The target is a PAAR domain-containing protein: MIFDGDHTTVAGTVQAKATPFALDGRHIAHEDDAVFCPVCKTIGKIKCIGPRIPMTGPDGRRVALSDDLCVCKCPAPPLLIPSQHVMSVDV

The starting binder is a nanobody, numbered sequentially along its chain: QVQLVESGGGLVQPRGSLRLSCAASGFTVDNYNTSWYRQAPGKEREMVSTIAKGSDYINYSDSVKGRFTISRDNAKNTVYLHMNSLKPEDTAVYYCNALRYRLNPWGQGTQVTVSS

This is the structural model for those sequences.
């Protein structure tokens, strides 16, 4: 699950404060929420991809999950990183 | 062992066609965002095309739109790049890359040379 202030694989920042749907005082990100991308210096939008358990906010937009896209001007869209996971190297 | 292997490169005349293959082993390619990049001598590596997991998103760089097509064959665990109307400026080493938020394997590259 992605929250306001979570980052992308290129250190972009999710901007989800406009939605009233929150957990523990943190706004939950949804499809089409804004993401600032520092690489292309634009505001991208969240695009939900792949199969998932159906979860929608009050306005019918899908809840954003890890590996969803930041569709910005970067040709290869960055991926969303969940703040509640410790980054680990499992190779 | 996670591995990507590119193949299908070679020498081709202008306006010719090639199909590159990116075969994955040790993981299911449909679970990753797969991209083709290329690097010409003395230039920075650039994205050519990307296909997201589940095929929900496909993108091309402006320089290849309308000439190249990316596709995925899940039965063969392989991503393809169909290249048509090739130009000398398409000469480069082509790499495939698979990405999830925790994993980013790369292939070794395959050379494409378009004679002038």
């Amino acid at each position: 699950m992605i929250f306001d202030g979570d980052h992308t694989t290129v250190a972009g920042t999710v901007q989800a404060k406009a939605t009233p749907f929150a957990l523990d005082g943190r706004h939950i990100a949804h499809e089409d929420d804004a993401v600032f991308c520092p690489v292309c210096k634009t505001i991208g939008k969240i695009k939900c991809i792949g199969p998932r358990i159906p979860m929608t906010g009050p306005d019918g937009r899908r809840v954003a999950l890890s590996d969803d896209l930041c569709v910005c001007k970067c040709p290869a869209p960055p991926l969303l990183i969940p703040s509640q996971h410790v980054m680990s190297v499992d190779v | 062992q996670v591995q990507l292997v590119e193949s299908g490169g070679g020498l081709v005349q202008p306006r010719g066609s090639l199909r590159l293959s990116c075969a994955a082993s040790g993981f299911t390619v449909d679970n990753y965002n797969t991209s083709w990049y290329r690097q010409a001598p003395g230039k920075e590596r650039e994205m050519v095309s990307t296909i997201a997991k589940g095929s929900d998103y496909i993108n091309y760089s402006d320089s290849v739109k309308g000439r190249f097509t990316i596709s995925r064959d899940n039965a063969k665990n392989t991503v393809y790049l169909h290249m048509n109307s090739l130009k000398p400026e398409d000469t480069a080493v082509y790499y495939c890359n698979a990405l999830r938020y925790r994993l980013n394997p790369w292939g070794q590259g395959t050379q494409v040379t378009v004679s002038s």

All structures and outcomes here are computed, with each replacement's effect inferred from a predicted interface rather than measured.

Step 1. What do N33→D in the binder's CDR1 and T50→K in its CDR2 do together?

Result: Predicted binding is reduced. N33 only grazes target I49, L69 and L79, and T50 grazes target P75, A76 and P77. The variant cannot be placed reliably. Charges may be unwelcome beside this nonpolar surface, but the two effects cannot be separated. The starting design remains the template, the best design so far.

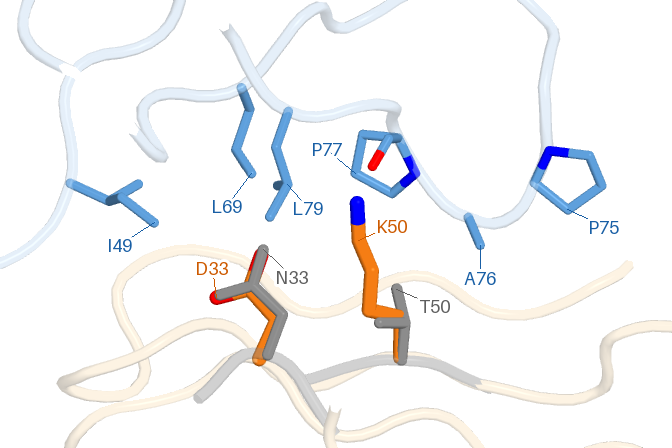
N33→D and T50→K are laid onto the template's pose near target I49, L69, P77 and L79, with old side chains gray, new ones orange and target residues blue. In every panel, a dashed line is a polar contact in that particular model; the text goes by what most predictions agree on, which may be fewer bonds.

Step 2. How does K53→R in CDR2 fare?

Result: It is predicted to be about neutral, and the template stays. Both long, positive side chains rest against target I49. The arginine also comes near the like charge of target R52, and binder Y101 loses contact with target S66.

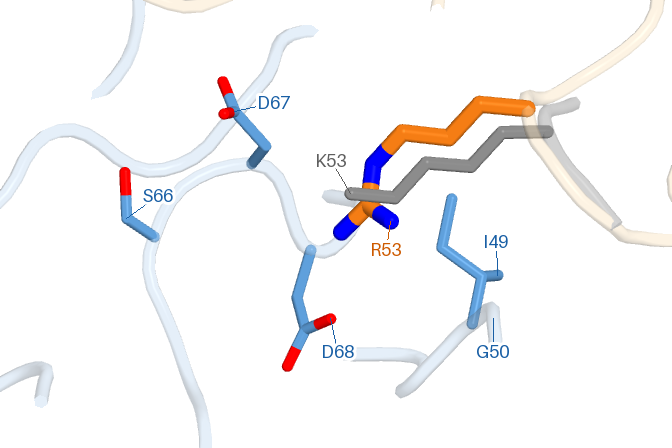
K53→R is shown with target I49, G50, S66 and D67.

Step 3. What happens with N33→H?

Result: The variant is predicted to bind worse and is dropped. Asparagine's faint contacts give way to an uncertain pose. A rigid ring may fit poorly beside target I49, L69 and L79.

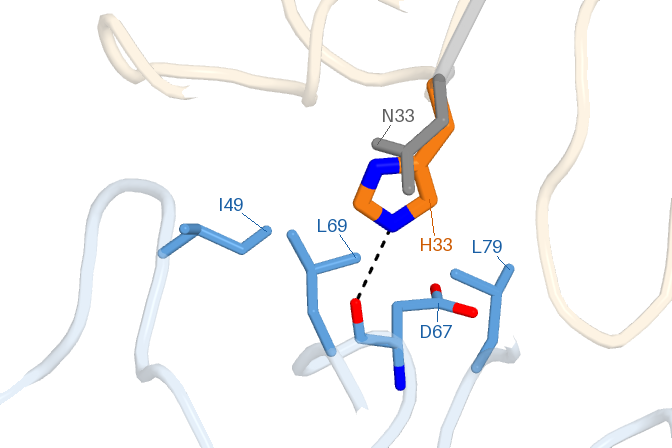
N33→H is shown with target I49, D67, L69 and L79.

Step 4. What does L103→F do in CDR3?

Result: It is predicted to be deleterious and is not kept. L103 merely brushes target D90, and the phenylalanine variant has no dependable pose, so the contacts leave the loss unexplained.

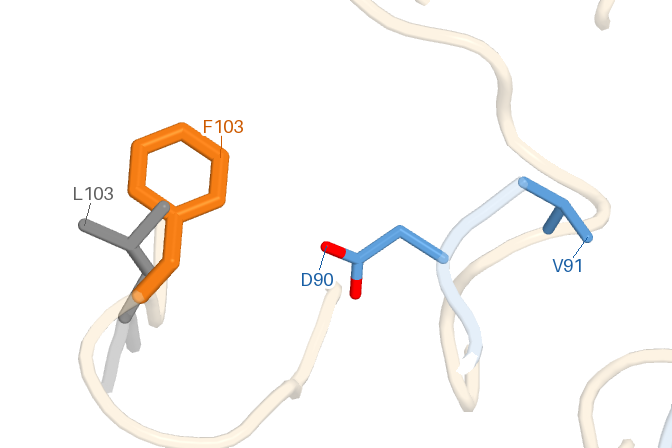
L103→F appears beside target D90 and V91.

Step 5. How does N33→Q fare?

Result: Predicted binding is improved, and this variant becomes the template. Where asparagine hardly reaches the target, Q33 hydrogen-bonds to the backbone of target P77 and lies against P77 and L79. Binder A52 also gains contact with target L69. Glutamine's extra methylene probably brings a neutral, flexible amide within reach of the backbone, something neither aspartate nor histidine offers.

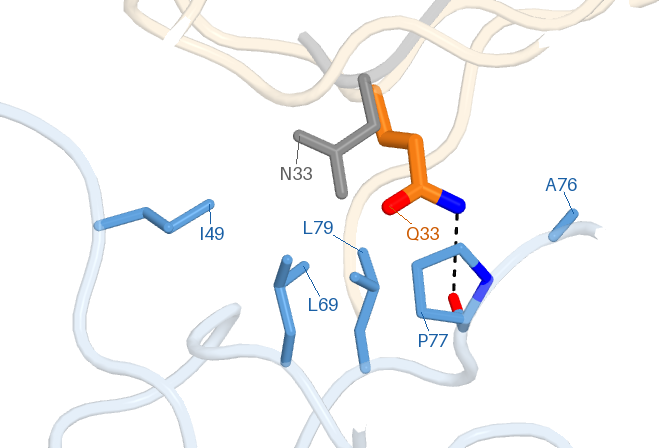
N33→Q is shown with target L69, P77 and L79.

Step 6. What comes of pairing K53→R with R102→F in CDR3?

Result: The pair is predicted to bind better, and both replacements join Q33 in the template. R53 keeps lysine's contact with target I49 and adds one with D67, though it sits near positive target R52. R102 has no consistent partner going into this step, and F102 only skims target D67. The neutral outcome of K53→R in step 2 hints that F102 matters, but the template has since changed, so neither replacement can take sole credit.

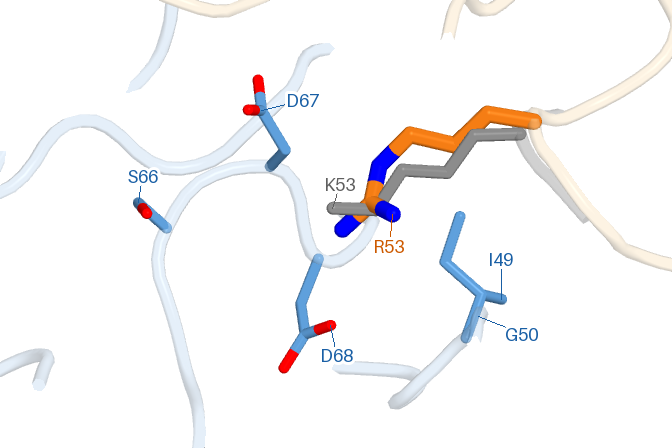
K53→R appears with target I49, D67 and D68.

Step 7. What is the effect of S35→R in CDR1?

Result: It is predicted to be beneficial and enters the template. Serine and arginine both just brush target A76, so direct contact does not explain the gain. Elsewhere, binder A52 and S55 settle against target I49, while R53 eases away from I49 and from the like charge of target R52. Q33 loses its packing against target P77 but keeps the hydrogen bond. The benefit may come from this reseating of CDR2.

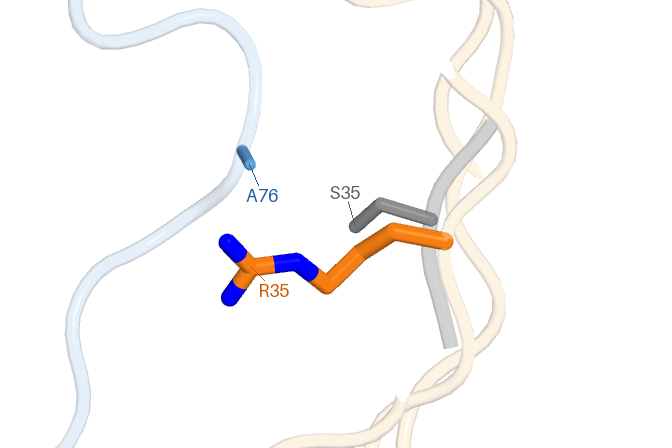
S35→R is shown beside target A76.

Step 8. What happens with Y101→W in CDR3?

Result: Predicted binding is essentially unchanged, and the template keeps tyrosine. Y101 lies against target S66, D67, I81, P82 and H85, with a backbone hydrogen bond to D67. Tryptophan retains all but the S66 and H85 contacts, suggesting that another large aromatic ring can do much the same job.

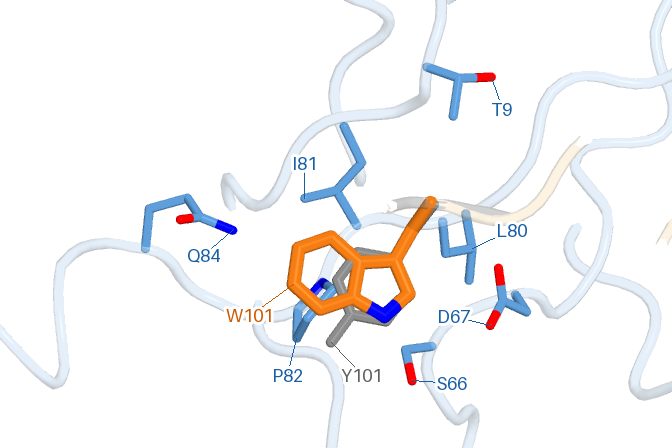
Y101→W is shown with target S66, D67, I81 and P82.

Step 9. How do R53→I and Y57→V fare together in CDR2?

Result: The variant is predicted to bind far worse and is discarded. I53 packs against target I49, which R53 only grazes. V57 keeps tyrosine's contacts with target K47 and L69 but misses I49, as binder A52 and S55 now do too. Poorer coverage of I49 is a plausible cause, though either replacement could be responsible.

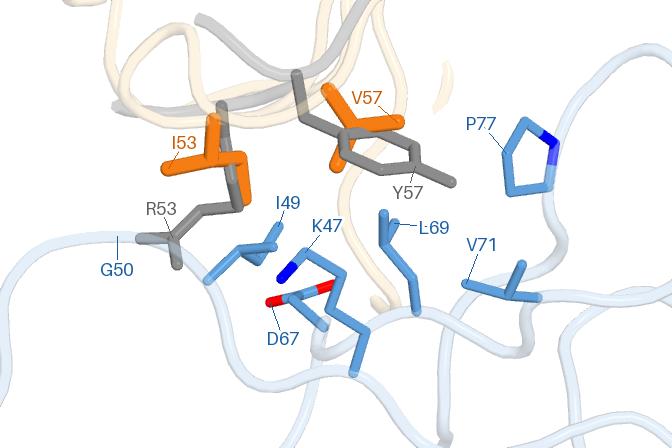
R53→I and Y57→V appear with target K47, I49 and L69.

Step 10. What do R35→K and R53→D do together?

Result: Predicted binding is greatly reduced, so both arginines stay. R35 lightly touches target A76, and R53 does the same at target I49, G50 and D67. The variant's placement is uncertain. D53 might be repelled by target D67, but lysine's share of the loss is unknown.

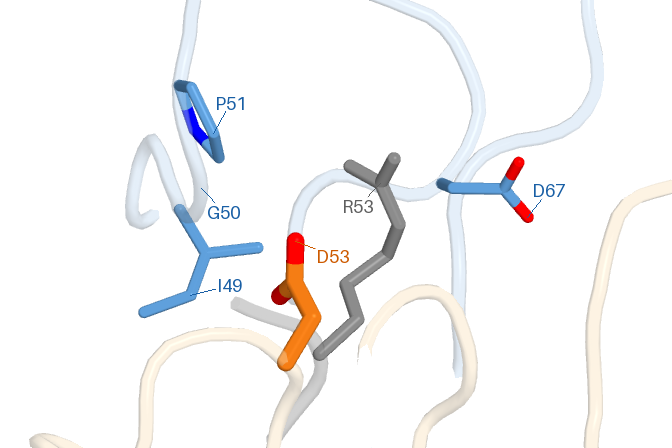
R53→D is laid onto the template's pose near target I49, G50, P51 and D67.

Step 11. What is the effect of Y101→R?

Result: It is predicted to be strongly deleterious and is rejected. The backbone hydrogen bond to target D67 survives, but all of tyrosine's packing disappears. Binder A52 and S55 also leave target I49. R35 and R53 gain contact with target A76 and I49 respectively, with R53 again near target R52. Given that tryptophan is tolerated, the patch around target I81 and P82 seems to need a broad ring more than a flexible, charged chain.

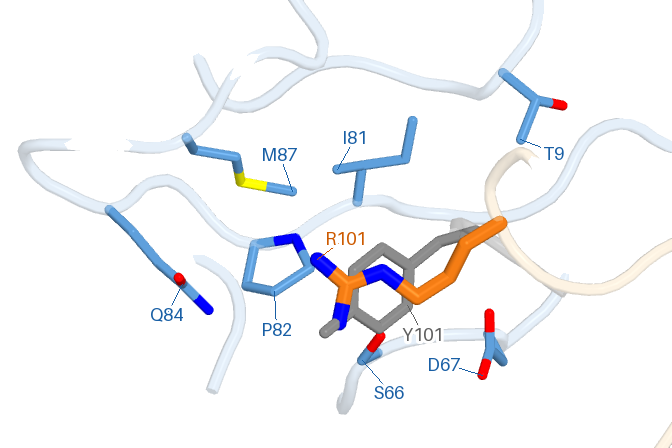
Y101→R is shown with target S66, D67, I81 and P82.

Step 12. What comes of combining Y57→L with R100→Q in CDR3?

Result: This design is predicted to bind much worse, leaving the template as it is. Y57 covers target K47, I49 and L69, and R100 forms a salt bridge with target D67. No trustworthy pose emerges for the variant. Leucine offers less surface and glutamine lacks the charge for a salt bridge, so either or both may contribute.

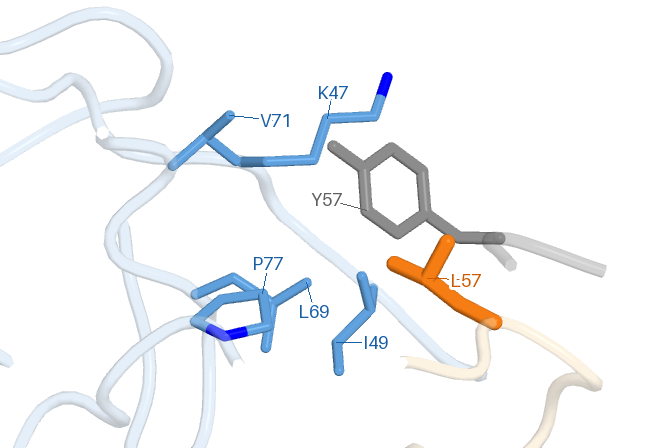
Y57→L appears with target K47, I49, L69 and V71.

Step 13. What does N104→I do in CDR3?

Result: Predicted binding is sharply reduced, and N104 stays. Neither side chain makes a consistent target contact. Yet binder Y101 loses target S66 and its backbone hydrogen bond to D67, and binder S55 loses target I49, although Y57 gains target V71. The effect looks indirect, perhaps because branched isoleucine alters the shape of CDR3.

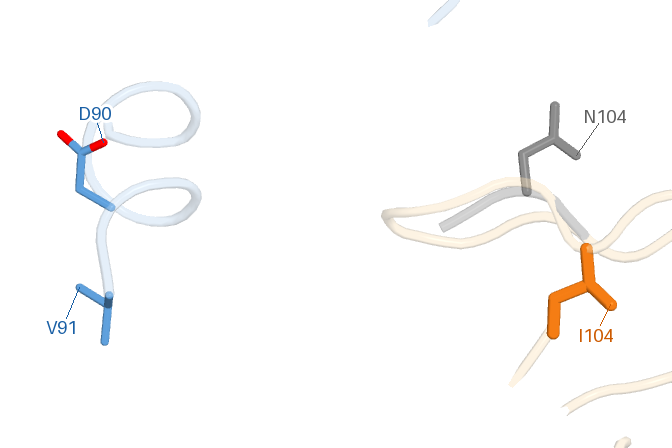
N104→I is shown with target D90 and V91.

Step 14. How do T50→Y and Y57→N fare together?

Result: They are predicted to be highly deleterious, and neither is kept. In the template, T50 rests on target A76 and Y57 spans target K47, I49 and L69. The variant cannot be positioned with confidence. Tyrosine may crowd position 50, while asparagine may be too small and polar at 57.

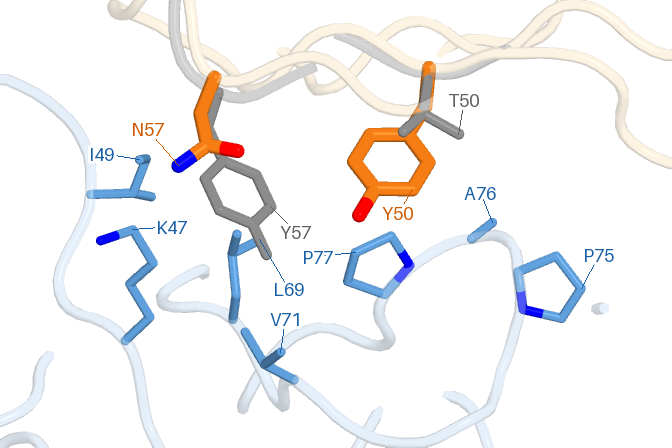
T50→Y and Y57→N are laid onto the template's pose near target K47, I49, L69 and A76.

Step 15. What happens with R100→Y?

Result: The variant is predicted to bind far worse and is set aside. Arginine both packs against target D67 and pairs with its charge, whereas the tyrosine variant has no reliable pose. This single replacement shows that position 100 matters to the prediction, probably through the salt bridge.

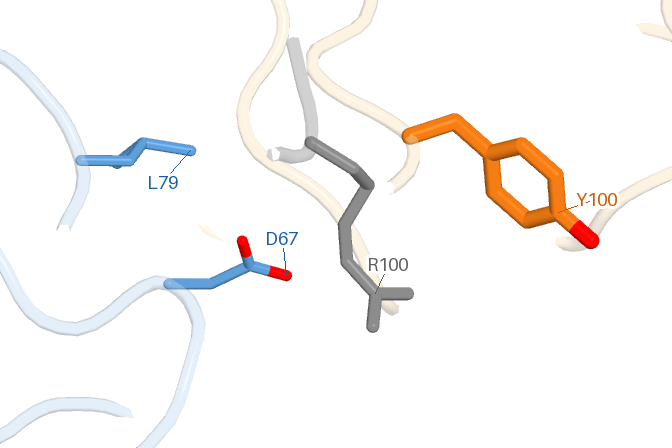
R100→Y appears beside target D67 and L79.

Step 16. What do R53→Y and R100→F do together?

Result: Predicted binding is greatly reduced, and the template stands. R53's light contacts and R100's salt bridge give way to an uncertain pose. Like glutamine and tyrosine, phenylalanine cannot pair with the charge of target D67, which may explain the loss, although Y53 could add to it.

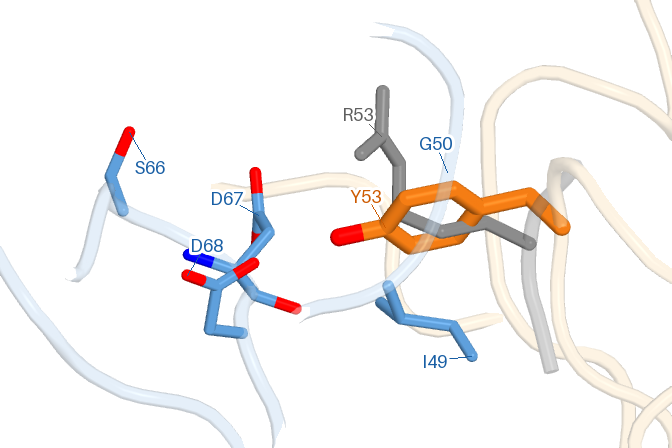
R53→Y is laid onto the template's pose near target I49, G50 and D67.

The best design overall is the template from step 7, carrying N33→Q, S35→R, K53→R and R102→F. It has a confidently modelled interface and is predicted to bind far better than the starting nanobody.

Its sequence is: QVQLVESGGGLVQPRGSLRLSCAASGFTVDNYQTRWYRQAPGKEREMVSTIARGSDYINYSDSVKGRFTISRDNAKNTVYLHMNSLKPEDTAVYYCNALRYFLNPWGQGTQVTVSS

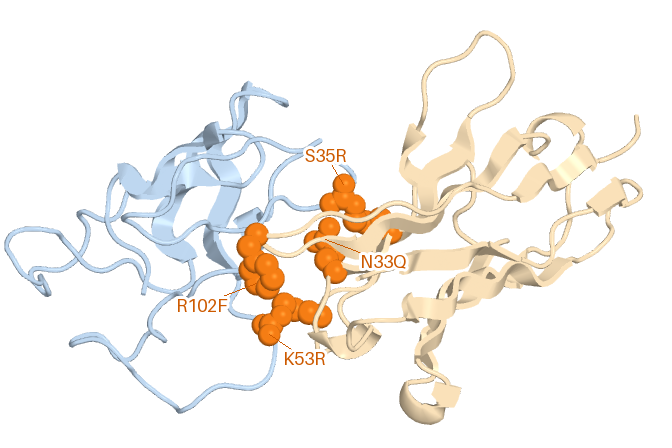
The whole final complex shows the target in pale blue and the binder in pale orange, with side chains that differ from the start as orange spheres.

Against this target, the predictions favor a CDR3 with arginine at 100 to pair with target D67 and a large aromatic, tyrosine or tryptophan, at 101 to cover target I81 and P82. In CDR1 they favor glutamine at 33, which reaches the backbone of target P77, and arginine at 35, whose benefit appears indirect. Binder R53 and F102 are supported only as a pair.

Binder A52, S55 and Y57 cover target I49, with Y57 extending to target K47 and L69. Tyrosine at 57 and a small residue at 50, against target A76, look the safest choices, though their alternatives appear only in double replacements. Binder M47 and L99, never varied, add nonpolar contacts with target P75 and L79 respectively.

The predictions argue against removing the positive charge at binder position 100, exchanging the ring at 101 for arginine, or placing histidine at 33, and more tentatively against aspartate at 33 or 53. They also favor keeping binder L103 and N104, where phenylalanine and isoleucine respectively reduce predicted binding even though the original residues make little or no contact with the target.